Interviewer: The target is a bacterial TsaA-like domain-containing protein: MKQGPFHLVPIGTVHHRDEDAWIEIFPSYLDGLLGLEQFSHINVLYWLHENDHEEGRTVLQVHPCGNEANPLTGVFATHSPRRPNPIALSRCRVRSVEGSRIVVDEIDAFDGSPVLDIKSFFPDEASPPGEFRFPQWEKSEDGPQ

The starting binder is an antibody Fv: VH: EVQLVESGGGLVQPGGSLRLSCAASGFSIEYKYMHWVRQAPGKGLEWVGWIIPYEDSTDYADSVKGRFTISADTSKNTAYLQMNSLRAEDTAVYYCARFDWPDAYWGQGTLVTVSS VL: DIQMTQSPSSLSASVGDRVTITCRASQDISRALAWYQQKPGKAPKLLIYSASRLRSGVPSRFSGSGSGTDFTLTISSLQPEDFATYYCQQSKSLRYTFGQGTKVEIK

In silico complex, binder last:
């Protein structure tokens, strides 16, 4: 298998103003929107470009949410922007697809964040209620991230 | 503060050419769809075309395709409308616009008059 | 291209009247519709986006409704400053198109 670097290109940008949020798709990728509006939910992969520093890419352990009362935790068990590849994942509820815009209820991303990919979401019925497990520090941070 | 300022309008003969500018401030145009919309005197609004500078991608209304070219210079944060082979029906106020709900940003417009 | 047909092309009304302007799209545009007000010599001003969402600072006498192909702008009690031309605009496709306009004149 050939080793990297692997090539990623932005396919669009996040737009986020108060209660208005959408993903703006670049013209080269607009054909990829066909059928997307049939899904109520999507997974959006975006780049944490404002957190992408060489020093941040070497970080492997943090105190979650910047709170030193939380135990030191590996970055893969967190949503920290400090990580080897500053990729974020957000599940979004789709309101509509309007031209180049995927209008969503909310997205936890800065305005202008580069979007890398989008995948439709459909639930897996094999995951029964009550099987989820997460650490105590999640309770101090208003639920899992 | 977001502002769009058009310039370059004027009187031109049929068959002539004119270049309009849309200078933007308060935001970068690089990743935005920047639109041109025109309005003939006493008439309604007509979409002319758009550019997204990042891809240098454009699209045009059928009425201007082949005669008009939209371009951008991100170092000057400015979009351009090059109008060639002008006709009397191209006489209008030309607006540049950015449609970013809950806002729609319009310039003040620049008048182009095509007359002998 | 998606054609937008406004009705009526003009109307006259008195202060306090309820005014209704309709806009029909040639195909389903979901809720991707905006309404603009334009006064002579000025750029259009956004009133409503996404069919029914009132822009901040626009008086509550303005409202929008509809989805799919049929849309309505309503002014519940016409005021003297509402004398203007009104346009609908679809944003379902990137080739944005406008209705031909409705001129509202105050008697």
């Amino acid at each position: 298998m050939k080793q990297g670097p692997f090539h990623l290109v932005p396919i669009g940008t996040v737009h986020h103003r108060d209660e208005d949020a959408w993903i703006e798709i670049f013209p080269s990728y607009l054909d990829g929107l066909l059928g997307l509006e049939q899904f109520s939910h999507i997974n959006v992969l975006y780049w944490l470009h404002e957190n992408d520093h060489e020093e941040g890419r070497t970080v492997l352990q943090v105190h979650p949410c910047g709170n030193e009362a939380n135990p030191l935790t590996g970055v893969f068990a967190t949503h920290s922007p400090r990580r080897p590849n500053p990729i974020a994942l957000s599940r979004c509820r789709v309101r509509s697809v309007e031209g180049s815009r995927i209008v969503v209820d909310e997205i936890d991303a800065f305005d202008g964040s580069p979007v890398l990919d989008i995948k439709s979401f459909f639930p897996d019925e094999a995951s029964p209620p009550g099987e989820f497990r997460f650490p105590q520090w999640e309770k101090s941070e208003d639920g899992p991230q | 503060e977001v502002q769009l300022v058009e310039s370059g309008g004027g009187l031109v003969q049929p068959g002539g050419s004119l270049r309009l500018s849309c200078a933007a401030s308060g935001f970068s145009i690089e990743y935005k769809y920047m639109h041109w919309v025109r309005q003939a005197p006493g008439k309604g609004l007509e979409w002319v075309g758009w550019i997204i500078p990042y891809e240098d991608s454009t699209d045009y209304a059928d009425s201007v395709k082949g005669r008009f070219t939209i371009s951008a210079d991100t170092s000057k944060n400015t979009a351009y409308l090059q109008m060639n082979s002008l006709r009397a029906e191209d006489t209008a106020v030309y607006y540049c616009a950015r449609f970013d709900w809950p806002d729609a940003y319009w310039g003040q417009g620049t008048l182009v008059t095509v007359s002998s | 291209d998606i054609q937008m047909t406004q009705s009526p092309s003009s109307l006259s009304a008195s202060v306090g009247d309820r005014v209704t302007i309709t806009c029909r799209a040639s195909q389903d545009i979901s809720r991707a519709l905006a309404w603009y007000q334009q006064k002579p010599g000025k750029a259009p001003k956004l009133l409503i986006y996404s069919a029914s969402r009132l822009r901040s600072g626009v008086p509550s006498r303005f409202s929008g409704s509809g989805s799919g192909t049929d849309f309505t702008l309503t002014i519940s009690s016409l005021q003297p400053e509402d004398f203007a031309t009104y346009y609908c605009q679809q944003s379902k496709s990137l080739r944005y198109t406008f209705g031909q306009g409705t001129k509202v004149e105050i008697k």

Where do they meet?

Designer: The heavy chain (HC) covers the target's Phe26-Pro27 loop and reaches Arg17 and Trp22, while the light chain (LC) meets Asp20 and the turn from Glu98 to Ser100. Numbering is sequential along each chain, and residues without a chain label are the target's. All structures and binding outcomes here are computed, not measured.

Interviewer: The first round pairs HC S57A with HC P102S. The serine in CDR-H2 rests on Pro27, and the proline in CDR-H3 on Asp20. What happens?

Designer: The modelled interaction gets stronger, so this becomes the parent sequence on which further changes are made. Both contacts persist, and HC Trp101 gains Asp20 and Glu98, although HC Asp100 loses its bonds to Arg17 and Arg101. Removing the proline may let the loop resettle, but neither change is tested alone.

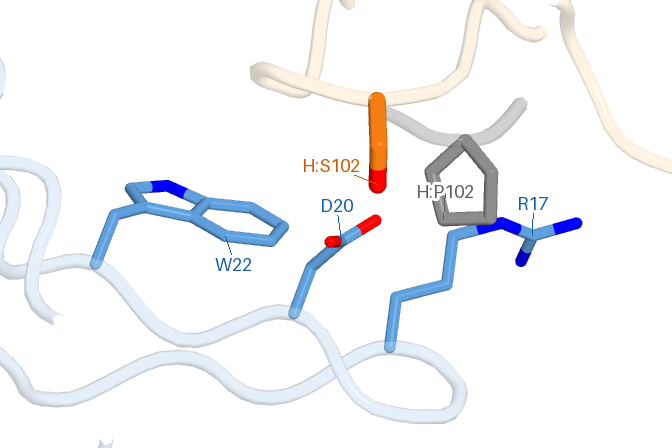
HC P102S near target Arg17, Asp20 and Trp22, with the old side chain gray, the new one orange and the target blue. In every panel, a dashed line is a polar contact in that particular model; the description keeps to bonds found in a majority of the models.

Interviewer: What about LC R53P and LC L94K? The arginine forms a salt bridge with Asp20, and the leucine lies against Ser100.

Designer: Predicted affinity falls, and both are dropped. The proline makes no lasting contact. The lysine pairs with Glu24 and hydrogen-bonds to Ser100, but sits near the positive Arg101. That repulsion, the lost bridge or proline's backbone constraint could be responsible.

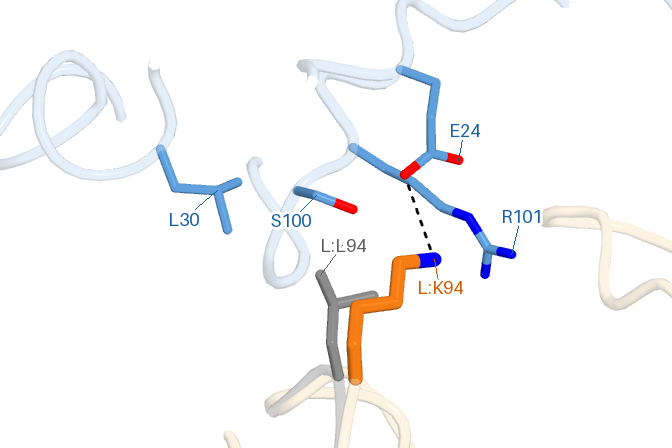
LC L94K with target Glu24, Leu30, Ser100 and Arg101.

Interviewer: Next come HC D103M, HC Y105F and LC S91G. The aspartate and tyrosine hold Arg17 by a salt bridge and a hydrogen bond, while the serine grazes Glu98, Gly99 and Arg101.

Designer: This scores far below the parent sequence. Methionine and phenylalanine still lie against Arg17, but neither replaces the polar bonds, and the glycine hardly reaches the target. Leaving a charged group with greasy neighbors is a plausible cost.

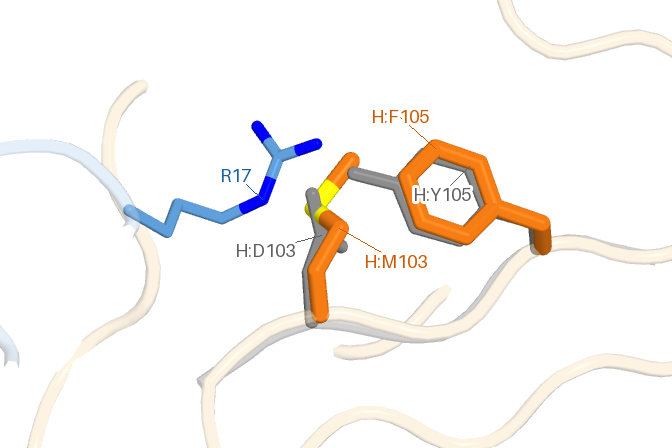
HC D103M and HC Y105F around target Arg17.

Interviewer: And HC Y33W with HC W50M? Both old rings touch Pro27, and the tyrosine also meets Glu24 and hydrogen-bonds to the Ile25 backbone.

Designer: The score is essentially level, so the parent sequence stays. The new tryptophan covers Glu24, Pro27 and Ser100 without the hydrogen bond, and the methionine loses steady contact. The broader ring may offset those losses.

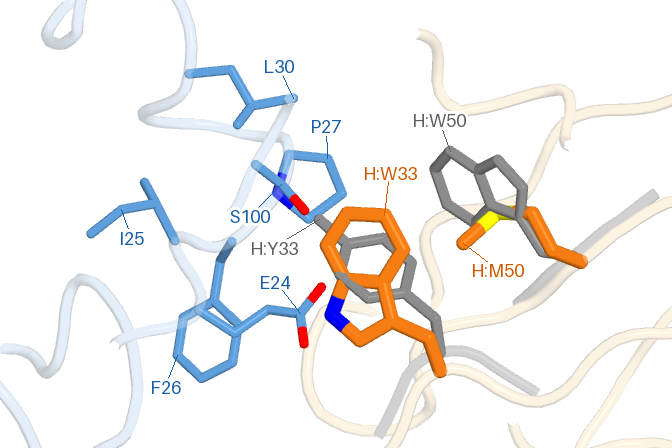
HC Y33W and HC W50M beside target Glu24 to Pro27, Leu30 and Ser100.

Interviewer: LC A32G alters a CDR-L1 residue resting on Glu98, and LC Y49F a framework residue hydrogen-bonded to Asp20. How do they fare together?

Designer: They are predicted to impair binding and are set aside. Both new residues only skim their partners. Losing the methyl probably loosens the fit, and losing the hydroxyl removes a donor suited to a carboxylate, though their shares are unknown.

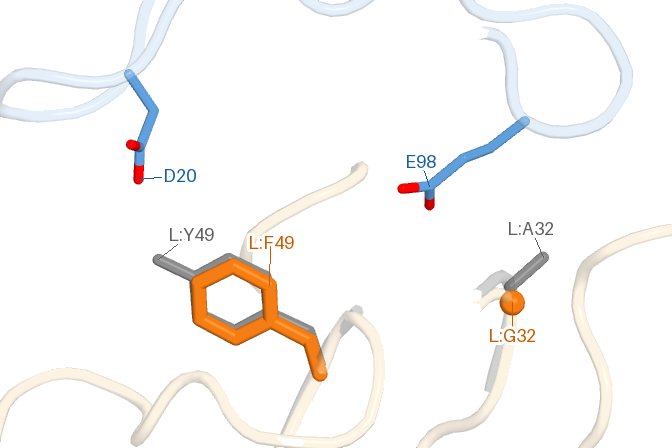
LC Y49F and LC A32G with target Asp20 and Glu98.

Interviewer: Now take HC I52T, HC F99L and HC D103N. The isoleucine touches Phe26 and Pro27, the phenylalanine's backbone bonds to Arg101, and the aspartate pairs with Arg17.

Designer: Predicted affinity hardly moves, and none is kept. Threonine touches only Pro27, leucine retains the backbone bond, and asparagine stays against Arg17 without a salt bridge. That bridge appears dispensable here, with HC Tyr105 still present.

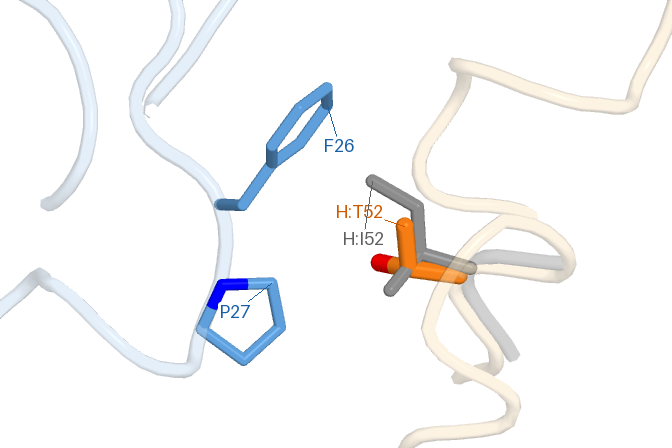
HC I52T beside target Phe26 and Pro27.

Interviewer: What does HC I52F do alone, at that same contact with Phe26 and Pro27?

Designer: It is superior by the score and joins the parent sequence. Phenylalanine has the same partners, and its flat face probably suits their rings better. Contacts also shift elsewhere: LC Lys92 gains bonds to Glu37 and the Val97 backbone, while HC Tyr31 and HC Tyr54 lose Thr13 and Pro10.

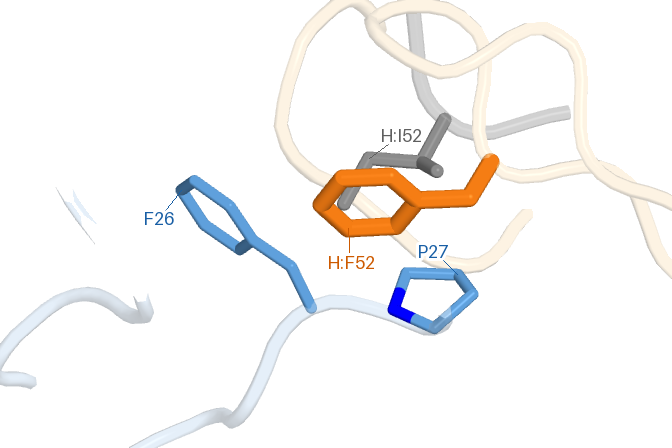
HC I52F with target Phe26 and Pro27.

Interviewer: Then there is LC A32H, replacing the alanine against Glu98.

Designer: The modelled interaction gets weaker, so alanine remains. Histidine hydrogen-bonds to Glu98 and the Val97 backbone, but LC Lys92 loses its bonds to Glu37 and Val97. The larger ring may crowd out its neighbor, showing how new hydrogen bonds can come at a net cost.

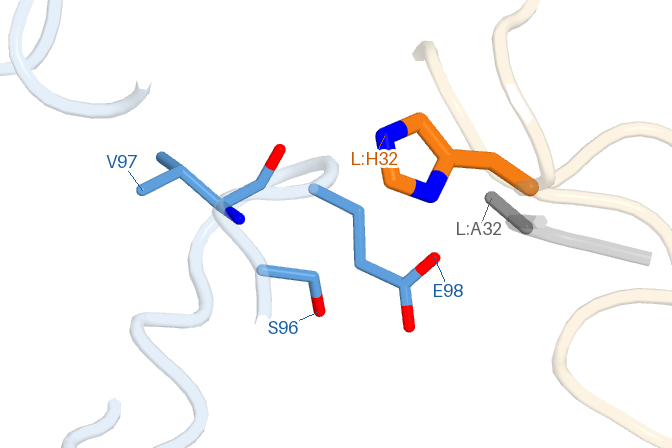
LC A32H near target Ser96, Val97 and Glu98.

Interviewer: How about HC K32A, HC D103K and LC S91G? In this parent sequence, the lysine hydrogen-bonds to His15, the aspartate lies against Arg17, and the serine hydrogen-bonds to Glu98.

Designer: The result scores about even and is not adopted. The His15 bond goes and the new lysine puts like charge beside Arg17. However, the glycine bonds to the Gly99 backbone, and new hydrogen bonds elsewhere reach Arg17, Asp20 and Glu98, perhaps compensating. This also casts doubt on LC S91G as the main cause of round three's drop.

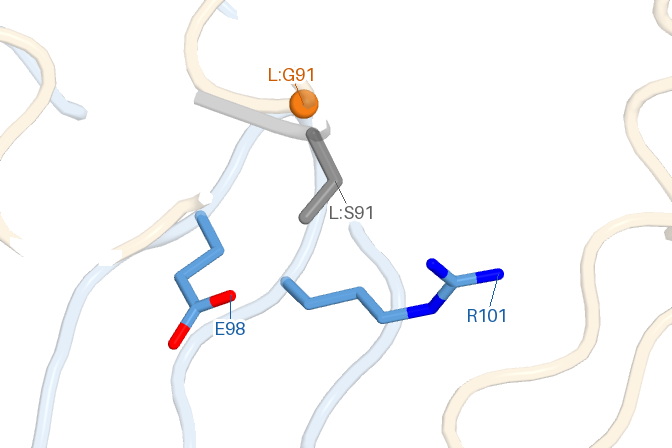
LC S91G with target Glu98 and Arg101.

Interviewer: LC K92R swaps a CDR-L3 lysine that pairs with Glu37 and bonds to the backbones of Val97 and Gly99. Does it matter?

Designer: Predicted binding is much the same, and lysine stays. Arginine keeps the Glu37 and Gly99 bonds but loses Val97, while LC Ser91 gains a backbone bond to Gly99. Either positive side chain seems to serve.

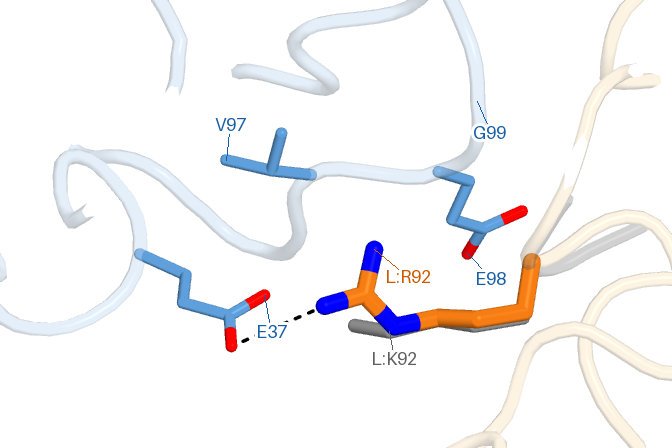
LC K92R with target Glu37, Val97, Glu98 and Gly99.

Interviewer: Consider HC Y33K, HC F52W and LC S93N. The tyrosine contacts Glu24, Ile25, Pro27 and Ser100, the phenylalanine covers Phe26 and Pro27, and the serine brushes Gly99.

Designer: Predicted affinity falls sharply, and all are discarded. The complex has no reliable modelled arrangement, so new contacts cannot be read. Putting a charge in place of one ring by Pro27 while enlarging another may disrupt the patch, but that is conjecture.

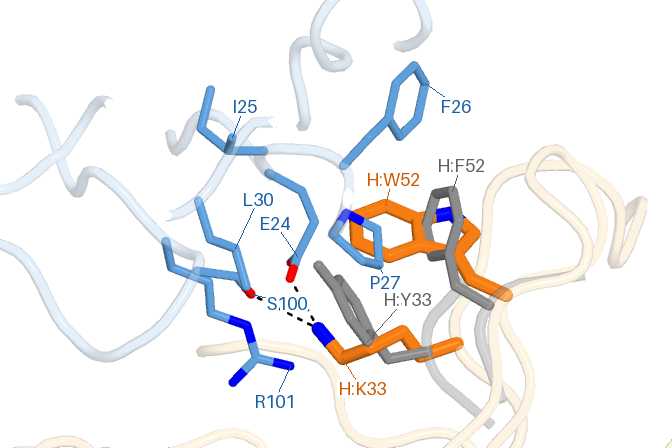
HC Y33K and HC F52W with target Glu24 to Pro27, Leu30, Ser100 and Arg101.

Interviewer: What of HC Y31F and LC L94V? The tyrosine touches Phe26, and the leucine Gly99 and Ser100.

Designer: Neither superior nor inferior by the score, the pair leaves the parent sequence intact. The contacts survive, and valine adds Leu30. The tyrosine's hydroxyl and the leucine's extra length seem to matter little.

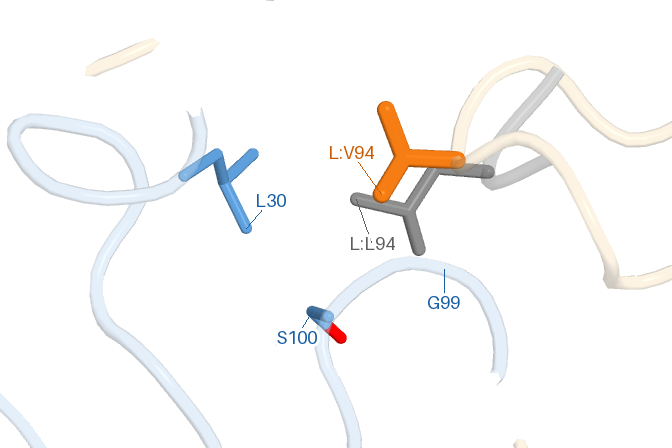
LC L94V with target Leu30, Gly99 and Ser100.

Interviewer: HC F52I and HC Y54I replace two rings on Phe26, the first also touching Pro27. What follows?

Designer: This scores below the parent sequence, so the rings stay. The isoleucines reach the same residues, but surrounding contacts shift, and LC Lys92 loses Glu37. Undoing round seven could explain the decline, which leaves the effect of HC Y54I uncertain.

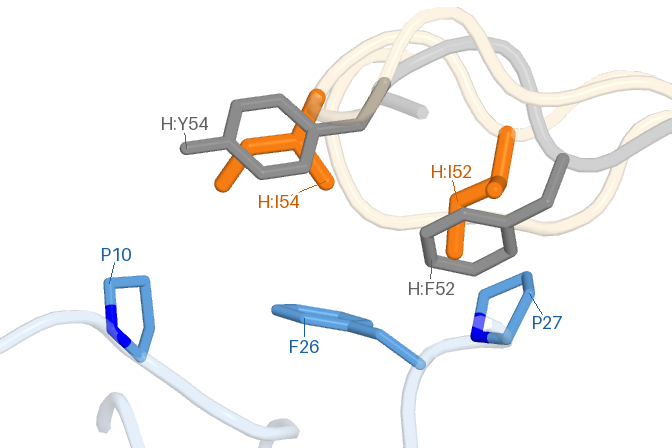
HC F52I and HC Y54I near target Pro10, Phe26 and Pro27.

Interviewer: And LC R53K, at the CDR-L2 salt bridge to Asp20?

Designer: The modelled interaction holds steady, and arginine is retained. Lysine makes no persistent contact, so the bridge seems to contribute little. Round two's decline therefore more likely comes from the proline itself or from LC L94K.

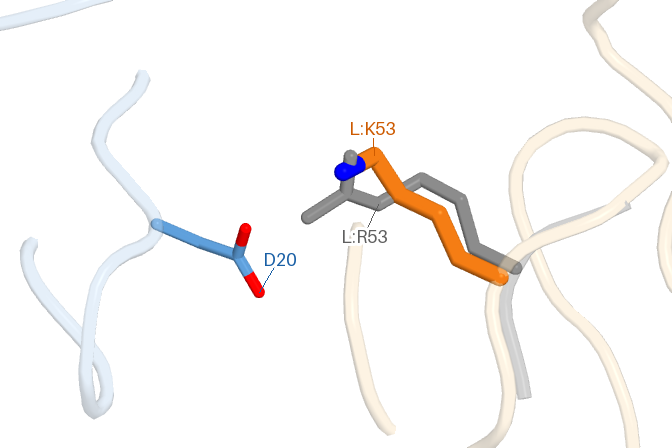
LC R53K beside target Asp20.

Interviewer: Now HC W101F, LC I29V and LC K92Q. The tryptophan sits among Asp20, Trp22, Arg101 and Val103 and hydrogen-bonds to Glu98. The isoleucine has no regular contact, and the lysine holds Glu37, Val97 and Gly99.

Designer: Together they are predicted to improve binding and are carried forward. Phenylalanine touches all five of the tryptophan's partners, valine stays clear of the target, and glutamine gives up the lysine's bonds. LC Ser50 now hydrogen-bonds to Glu98, LC Tyr49 presses on Asp20, and LC Leu94 trades Gly99 for Leu30. The smaller ring may seat better, but no single change can take the credit.

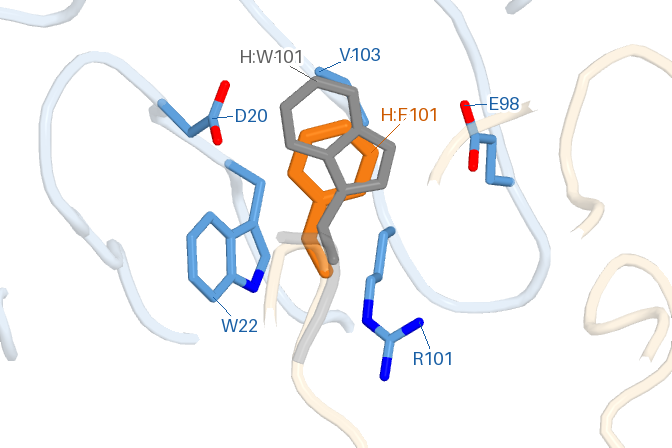
HC W101F among target Asp20, Trp22, Glu98, Arg101 and Val103.

Interviewer: Which design comes out best overall?

Designer: That one, which scores far above the start and has a confidently predicted interface. It carries HC S57A, I52F and W101F, along with HC P102S, and LC I29V and K92Q: VH: EVQLVESGGGLVQPGGSLRLSCAASGFSIEYKYMHWVRQAPGKGLEWVGWIFPYEDATDYADSVKGRFTISADTSKNTAYLQMNSLRAEDTAVYYCARFDFSDAYWGQGTLVTVSS VL: DIQMTQSPSSLSASVGDRVTITCRASQDVSRALAWYQQKPGKAPKLLIYSASRLRSGVPSRFSGSGSGTDFTLTISSLQPEDFATYYCQQSQSLRYTFGQGTKVEIK

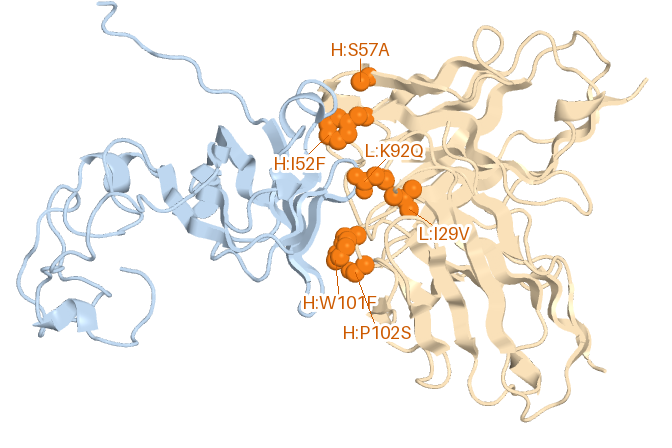
The final complex, with the target pale blue, the binder pale orange and side chains that differ from the start as orange spheres.

Interviewer: So what does this target want from a binder?

Designer: The predictions favor aromatic rings around Phe26 and Pro27. Phenylalanine at HC 52 is the one gain shown in isolation, supported by HC Tyr33 and HC Tyr54. They also favor a ring at HC 101 against Trp22 and Val103, with serine beside it at HC 102, though both arrive alongside other changes.

Around these, the better-scoring designs keep hydroxyl partners for the target's charges: HC Tyr105 for Arg17 and LC Tyr49 for Asp20. Alanine suits LC 32, and leucine or valine suits LC 94. Individual salt bridges from HC 103, LC 53 and LC 92 appear expendable.

The predictions argue against histidine at LC 32 and, less specifically, against removing both polar partners of Arg17, trimming the Asp20 and Glu98 contacts together, or combinations that put lysine at HC 33 or LC 94.